# Mutating a nanobody against a Fibrobacter cold shock domain protein

The target is a cold shock domain-containing protein from Fibrobacter sp.

Target sequence: MPSGRVRFFNDIIGSGFIESECEPGVIRFSYRDISKTGYRIVNEGQRVAFKLLRTERGPVAVEIIPEADQQ

Starting nanobody, numbered sequentially along its chain: QVQLQESGGGLVQAGGSLRLSCAASGRLSSFHLVGWYRQAPGKERELVATIDYRGKTFYADSVRGRFTIARDNAKNTVYLQMNSLNPEDTAVYYCNAETVNRRTGEEYDYWGQGTQVTVSS

Backbone model:
């Protein structure tokens, strides 16, 4: 399961970008794809696990699981 | 419905500069995040730069220090100034504008048709 860090997130916009440990560049995500498991809040710099979907408009992250700071 | 139209692409020598423009048919100030993406042949579309409604910018690491995004709400236009171009910057560049209502989950996401940028060695 890919992991990365949130490089950009604006809570009013509800979208952001994750820097993946598995590939160069950043991966787009919507807050709607943050999992209900654990914390439902992500902050810039926070580590997350996610599922990578490849779409016609580039990769997106779904099923995002924040890795709480207790890690 | 919002229409986005890119312009300013073309052929440029390595080391050169180019300025892209994206004109919106609706009010650009109504979008919380606007930006530029690019897609080279055989590759996935990737983020280049974004600017939010407050003026906060974010750049892909590959373009940091070389590209500058700016928004002119009075002209309903977003710009991408591209300096120190190299052949790896060759791609179709797409303008994107989005807004999201977090309370309802509604997302509005508009894309232009793209403009080709070709950097020759």
């Amino acid at each position: 399961m890919p992991s990365g860090r949130v490089r950009f997130f604006n809570d009013i916009i509800g979208s952001g970008f994750i820097e993946s440990e598995c590939e160069p560049g950043v991966i787009r995500f919507s807050y709607r794809d943050i999992s209900k498991t654990g914390y439902r809040i992500v902050n810039e710099g926070q580590r997350v696990a996610f599922k990578l979907l490849r779409t016609e408009r580039g990769p997106v992250a779904v099923e995002i699981i924040p890795e709480a700071d207790q890690q | 419905q919002v229409q986005l139209q890119e312009s300013g692409g073309g052929l440029v020598q390595a080391g050169g500069s180019l300025r892209l423009s994206c004109a919106a048919s609706g009010r650009l100030s109504s979008f919380h995040l606007v930006g530029w993406y690019r897609q080279a042949p055989g590759k996935e579309r990737e983020l280049v730069a974004t600017i939010d409604y407050r003026g906060k910018t974010f750049y892909a690491d590959s373009v940091r220090g070389r590209f500058t995004i700016a928004r002119d709400n009075a002209k309903n236009t977003v710009y991408l100034q591209m300096n120190s171009l190299n052949p790896e910057d060759t791609a179709v560049y797409y303008c994107n504008a989005e807004t999201v209502n977090r309370r309802t989950g509604e997302e509005y996401d508009y894309w232009g048709q793209g403009t080709q940028v070709t950097v020759s060695s």

All structures and outcomes here are computational, with each effect on binding predicted from a computed score rather than measured in an experiment.

## 1. H32L

What happens when leucine replaces the binder's H32, a CDR1 residue resting against target I13?

The design scores about level with the starting nanobody, which is kept. L32 reaches both I12 and I13 of the target, a natural match for a hydrophobic side chain. However, binder V100 loses touch with I13 and binder T50 with target F17, so gains and losses may cancel.

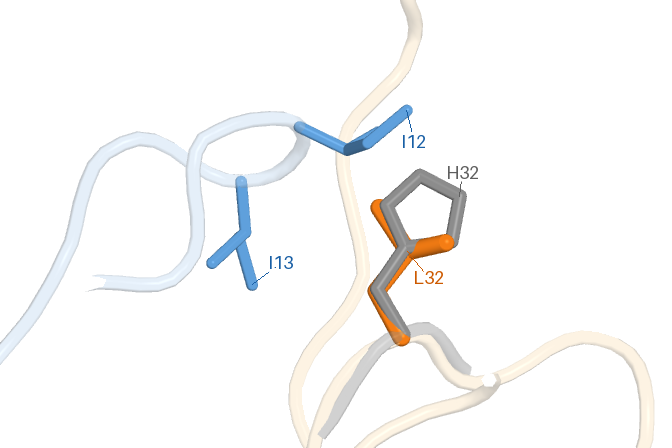
H32L beside target I12 and I13, with the old side chain in gray, the new one in orange and target residues in blue. Dashes in these pictures mark polar contacts in a single prediction; only those that persist from model to model count as bonds in the text.

## 2. D52Y

Binder D52, in CDR2, only grazes target N10 and I13. How does a tyrosine fare there?

D52Y is predicted to be deleterious and is dropped. The ring lies against target F8, N10 and I13, while binder R102 loses its hydrogen bond to the target D11 backbone. The added packing apparently does not make up for replacing a small, acidic side chain.

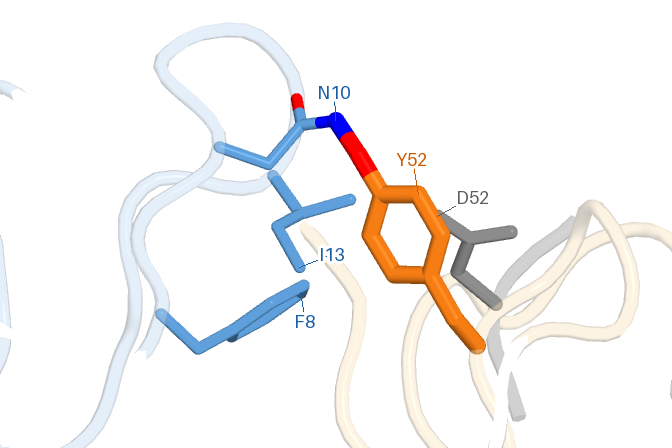
D52Y with target F8, N10 and I13.

## 3. V100L/D109K

In the binder's CDR3, V100 leans on target I13 and D109 forms a salt bridge with target R28. What comes of enlarging the first and reversing the charge of the second?

The score hardly moves, and the starting nanobody remains the best design so far. L100 just brushes target I12, and K109 puts a positive charge near R28. Both look unfavorable, so the contacts do not explain the result, and the two effects cannot be separated.

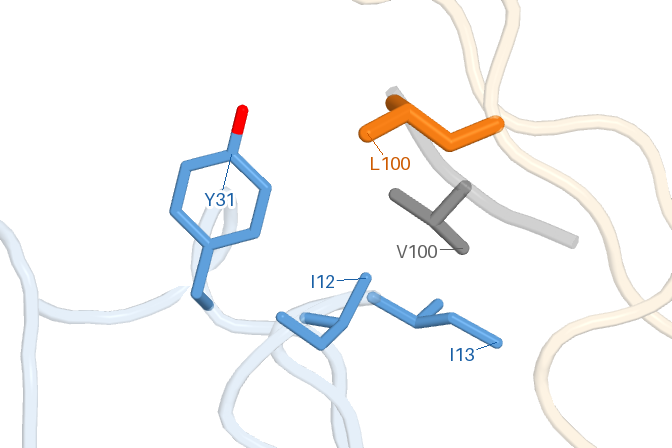
V100L with target I12, I13 and Y31.

## 4. V100G

What if binder V100, which contacts target I13, loses its side chain altogether?

This design scores above the start and becomes the best design so far. G100 scarcely meets the target, but binder E98 now packs against I13. Binder R102 trades its hydrogen bond to the target D11 backbone for a backbone-to-backbone bond with I12 and a bond to Y39. Glycine probably gives CDR3 the room or flexibility to settle differently.

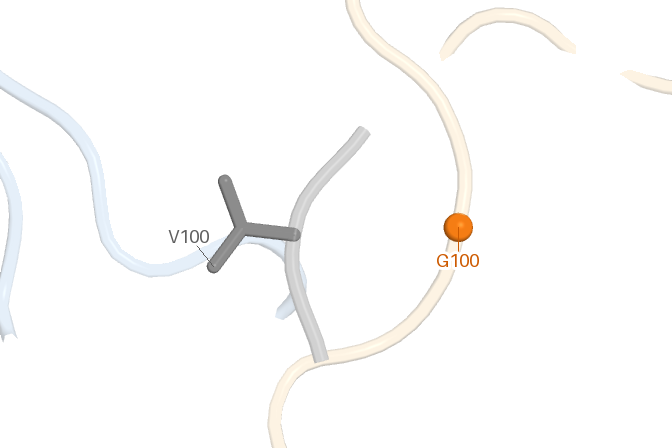
V100G, with the old binder laid onto the new pose and no target residue near enough to draw.

## 5. D109S

Binder D109 pairs with target R28. What is the effect of a neutral serine in its place?

It scores below the V100G design and is set aside. S109 makes only glancing contact with R28, and binder E107 shifts from target Y31 toward S30 and R32. The lost salt bridge may contribute, but design 3 gave it up without a net penalty, so its value may depend on the rest of the loop.

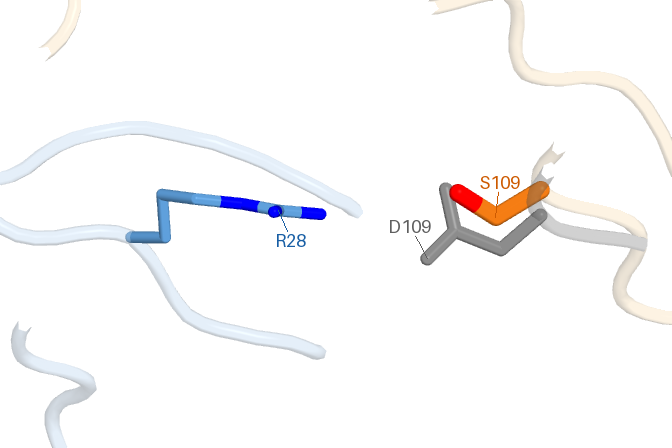
D109S with target R28.

## 6. D52N

Binder D52 now sits lightly against target F8 and N10. Does it matter if asparagine keeps the shape but removes the charge?

The mutation is predicted to be deleterious, so D52 stays. N52 has no lasting contact with the target, and binder E107 comes away from target Y31. Since tyrosine also fares worse, the carboxylate may help position CDR2, although its sparse contacts do not show how.

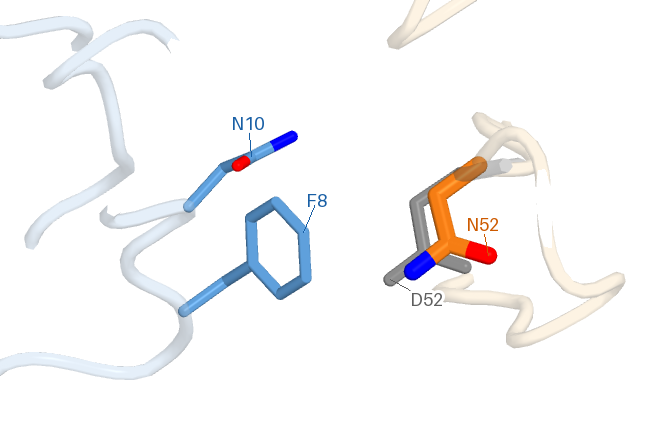
D52N with target F8 and N10.

## 7. K56S

In CDR2, binder K56 lies against target F8 and forms a salt bridge with target E44. What does shortening it to serine do?

The design scores below the best design so far, and lysine is retained. S56 reaches neither partner. Lysine likely suits this spot because its hydrocarbon stem can cover an aromatic ring while its charged tip meets an acid.

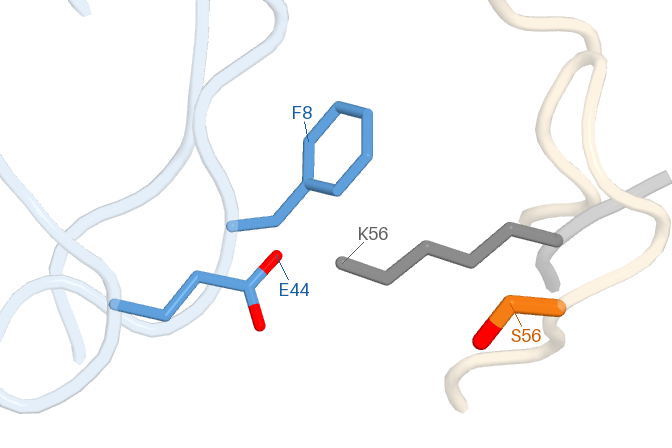
K56S with target F8 and E44.

## 8. Y53N

Binder Y53, also in CDR2, rests its ring on target I12. How does the smaller asparagine compare?

Y53N is predicted to be beneficial and joins V100G in the best design so far. N53 hydrogen-bonds to target N10, while at target I13, binder E107 gains contact as binder H32 and L33 lose it. An amide that can both donate and accept hydrogen bonds may serve better here than a large ring.

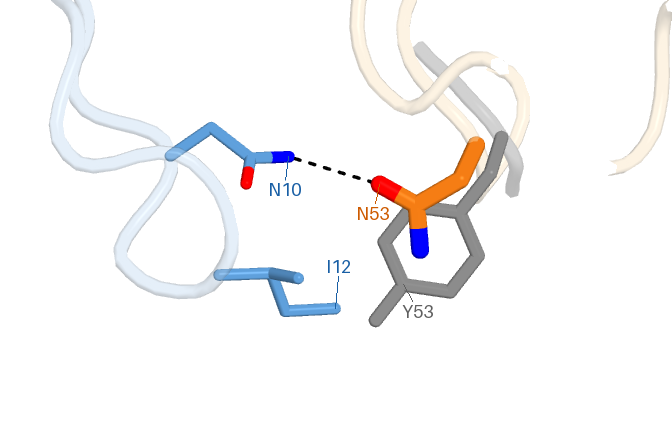
Y53N with target N10 and I12.

## 9. N101I

Binder N101, in CDR3, skims target I12 and I13. What changes when it becomes isoleucine?

The predicted effect is neutral, and the mutation is not carried forward. I101 packs against I12, but binder R102 loses its salt bridge with target D11. The hydrophobic gain may be offset by that loss next door.

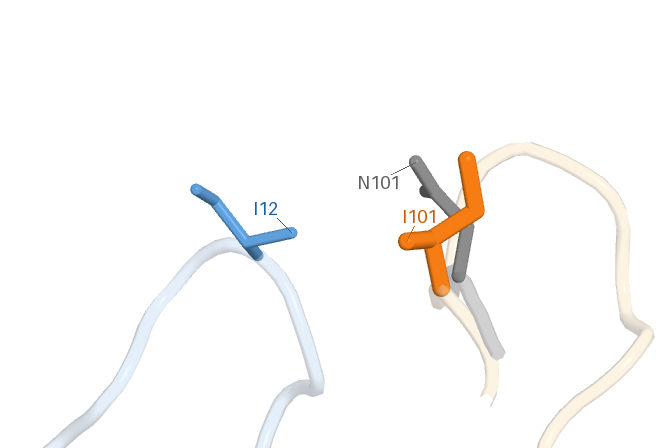
N101I with target I12.

## 10. G100E

Binder G100 has only faint contact with target I12 and I13. What follows from placing glutamate there?

This design scores far below the best design so far, so glycine stays. E100 hydrogen-bonds to target S30 and lies against Y31, yet binder N53 loses its bond to target N10 and binder E98 leaves I13. A long, charged side chain here seems to disturb the wider interface, in keeping with glycine's advantage over valine.

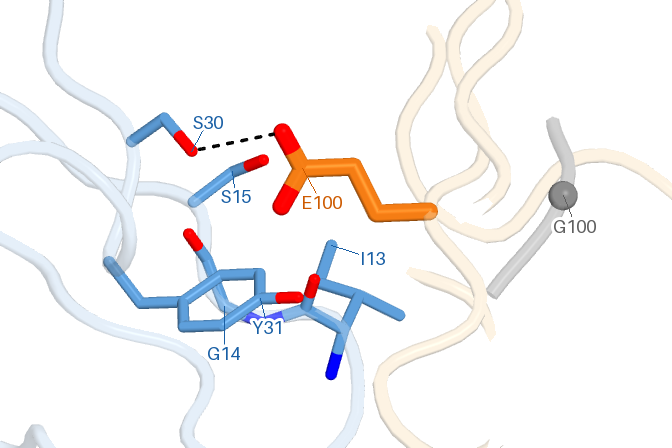
G100E, with the old binder laid onto the new pose, alongside target I13, G14, S15, S30 and Y31.

## 11. E107F

In CDR3, binder E107 touches target I13, packs against and hydrogen-bonds to Y31, and forms a salt bridge with R32. How does phenylalanine do instead?

The two designs score about the same, and E107 is kept. F107 gives up the polar bonds and lies against R32. Aromatic rings can pair favorably with arginine, which may compensate.

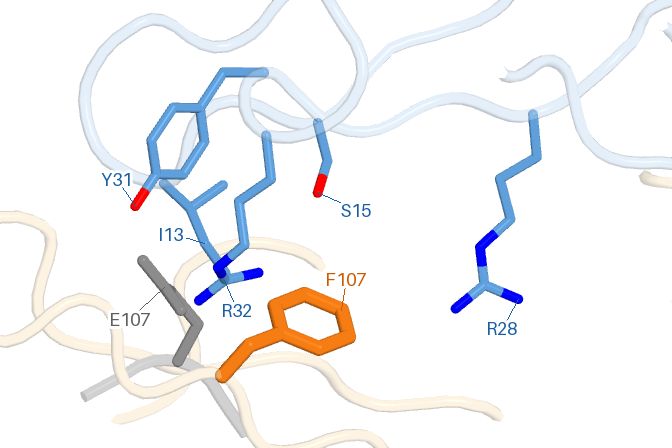
E107F with target I13, S15, R28, Y31 and R32.

## 12. E98M/R102Y

Binder E98 touches target I13, hydrogen-bonds to S15 and forms a salt bridge with R28. Binder R102 pairs with target D11, packs against Y31 and Y39, and bonds to the backbones of I12 and R40. What happens when both CDR3 residues lose their charge?

Together the mutations are predicted to be deleterious, and neither is adopted. M98 lies against I13 and R28, while Y102 keeps the backbone bonds and spreads over target I12, I13, G14, Y31 and Y39. The salt bridges and the S15 bond are gone, a plausible cost, though neither mutation can be blamed alone.

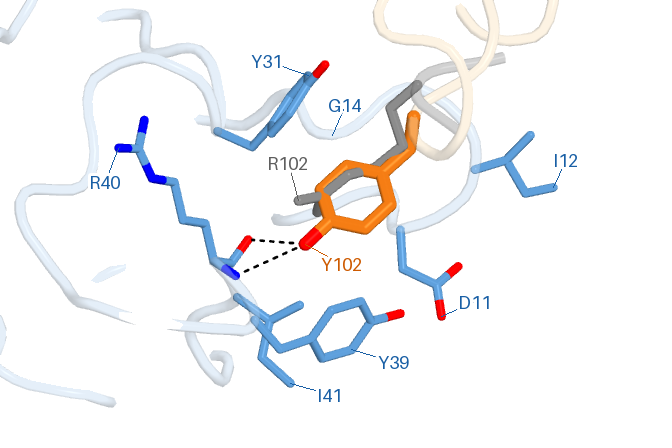
R102Y with target D11, I12, G14, Y31, Y39, R40 and I41.

## 13. L33S

Binder L33, in CDR1, sits against target F8. What is the effect of swapping it for serine?

The score falls far below that of the best design so far, so leucine stays. S33 leaves F8 and only brushes target I13, and binder N53 loses its bond to target N10. A small hydroxyl side chain probably cannot replace leucine's hydrophobic cover on the F8 ring.

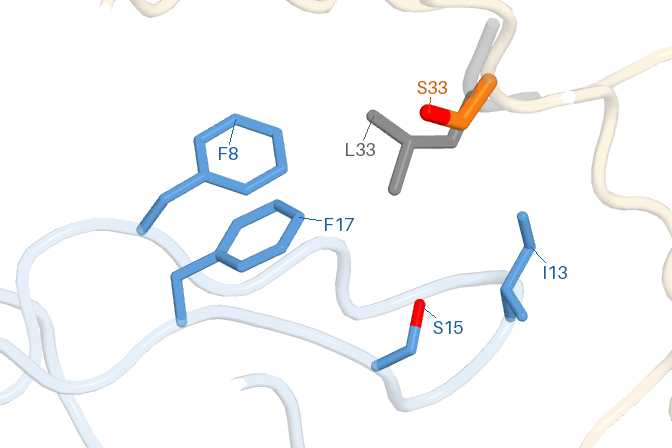
L33S with target F8, I13, S15 and F17.

## 14. H32N/F58L

Binder H32 now touches target I12, and binder F58, in CDR2, contacts target R7 and V26. How do asparagine at 32 and leucine at 58 perform together?

The pair scores above the best design so far, and both are carried forward with Y53N and V100G. N32 moves to target I13. L58 keeps R7 and exchanges V26 for target F8 and F17, and binder T50 also meets F17. Leucine may fit this aromatic patch more snugly, but the gain cannot be assigned to either mutation.

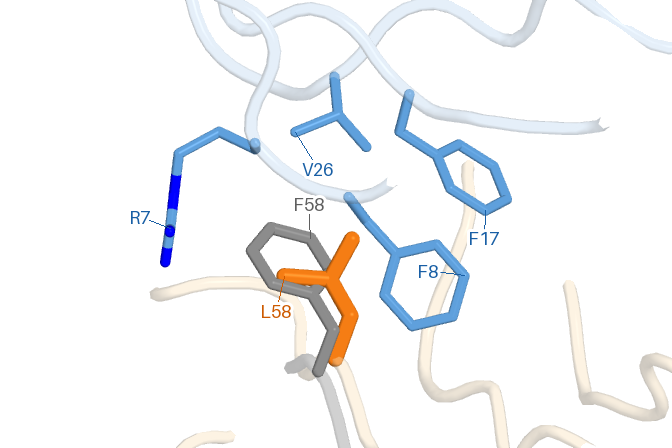
F58L with target R7, F8, F17 and V26.

## 15. V34A

Binder V34, in CDR1, makes no persistent contact with the target. Does trimming it to alanine matter?

V34A is predicted to be neutral and is left out. A34 also stays clear of the target, which likely explains the unchanged standing.

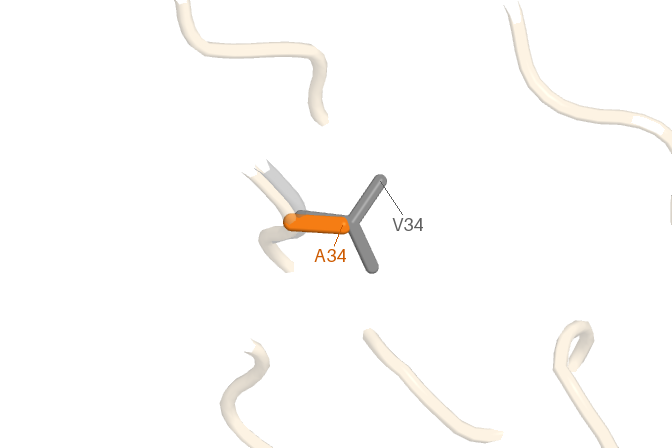
V34A, with no target residue close enough to draw.

## 16. F31I

Binder F31 is another CDR1 residue with no regular target partner. What does isoleucine do there?

It scores on a par with the best design so far, which is retained. I31 finds no partner either, suggesting that neither side chain contributes directly to the interface.

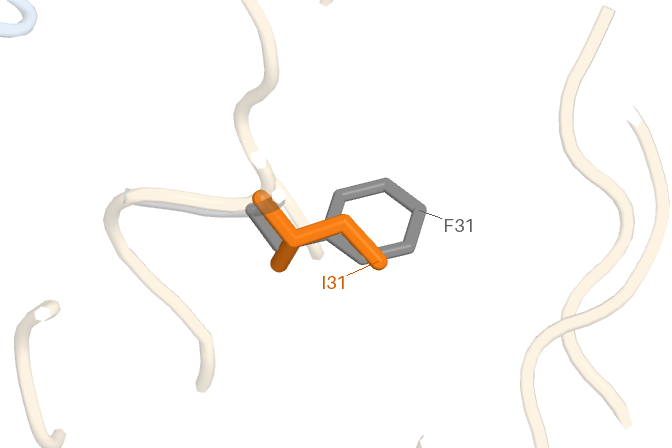
F31I, with no target residue within drawing range.

## The best design and what the target favors

The best design overall is H32N/Y53N/F58L/V100G. It scores far above the start, and its interface is modelled with confidence.

Its sequence: QVQLQESGGGLVQAGGSLRLSCAASGRLSSFNLVGWYRQAPGKERELVATIDNRGKTLYADSVRGRFTIARDNAKNTVYLQMNSLNPEDTAVYYCNAETGNRRTGEEYDYWGQGTQVTVSS

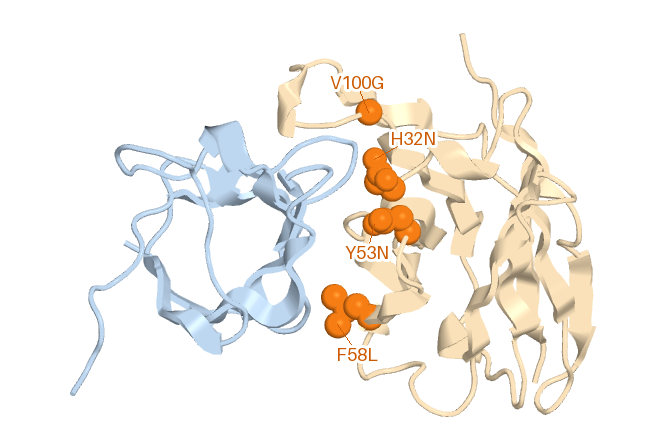
The final complex, with the target in pale blue, the binder in pale orange and side chains that differ from the start as orange spheres.

The predictions favor hydrophobic cover for target F8 and F17, supplied by binder L33, L47, T50 and L58, with the leucine at 33 especially important. Beside this patch they favor lysine at binder position 56 to reach target E44, and aspartate at 52 and asparagine at 53, both of which hydrogen-bond to target N10 in the final model.

In CDR3, they favor glycine at binder position 100 amid charged partners for the target: binder E98 and D109 for target R28, and binder R102 for target D11 and the nearby backbone. Binder position 107 accepts either glutamate or phenylalanine against target R32, and positions 31, 34 and 101 tolerate the substitutions tried.

The predictions argue against serine at binder positions 33, 56 or 109, tyrosine or asparagine at 52, glutamate at 100, and neutralizing 98 and 102 together. Extra contact at a mutated residue is a poor guide by itself, because neighboring residues often lose theirs at the same time.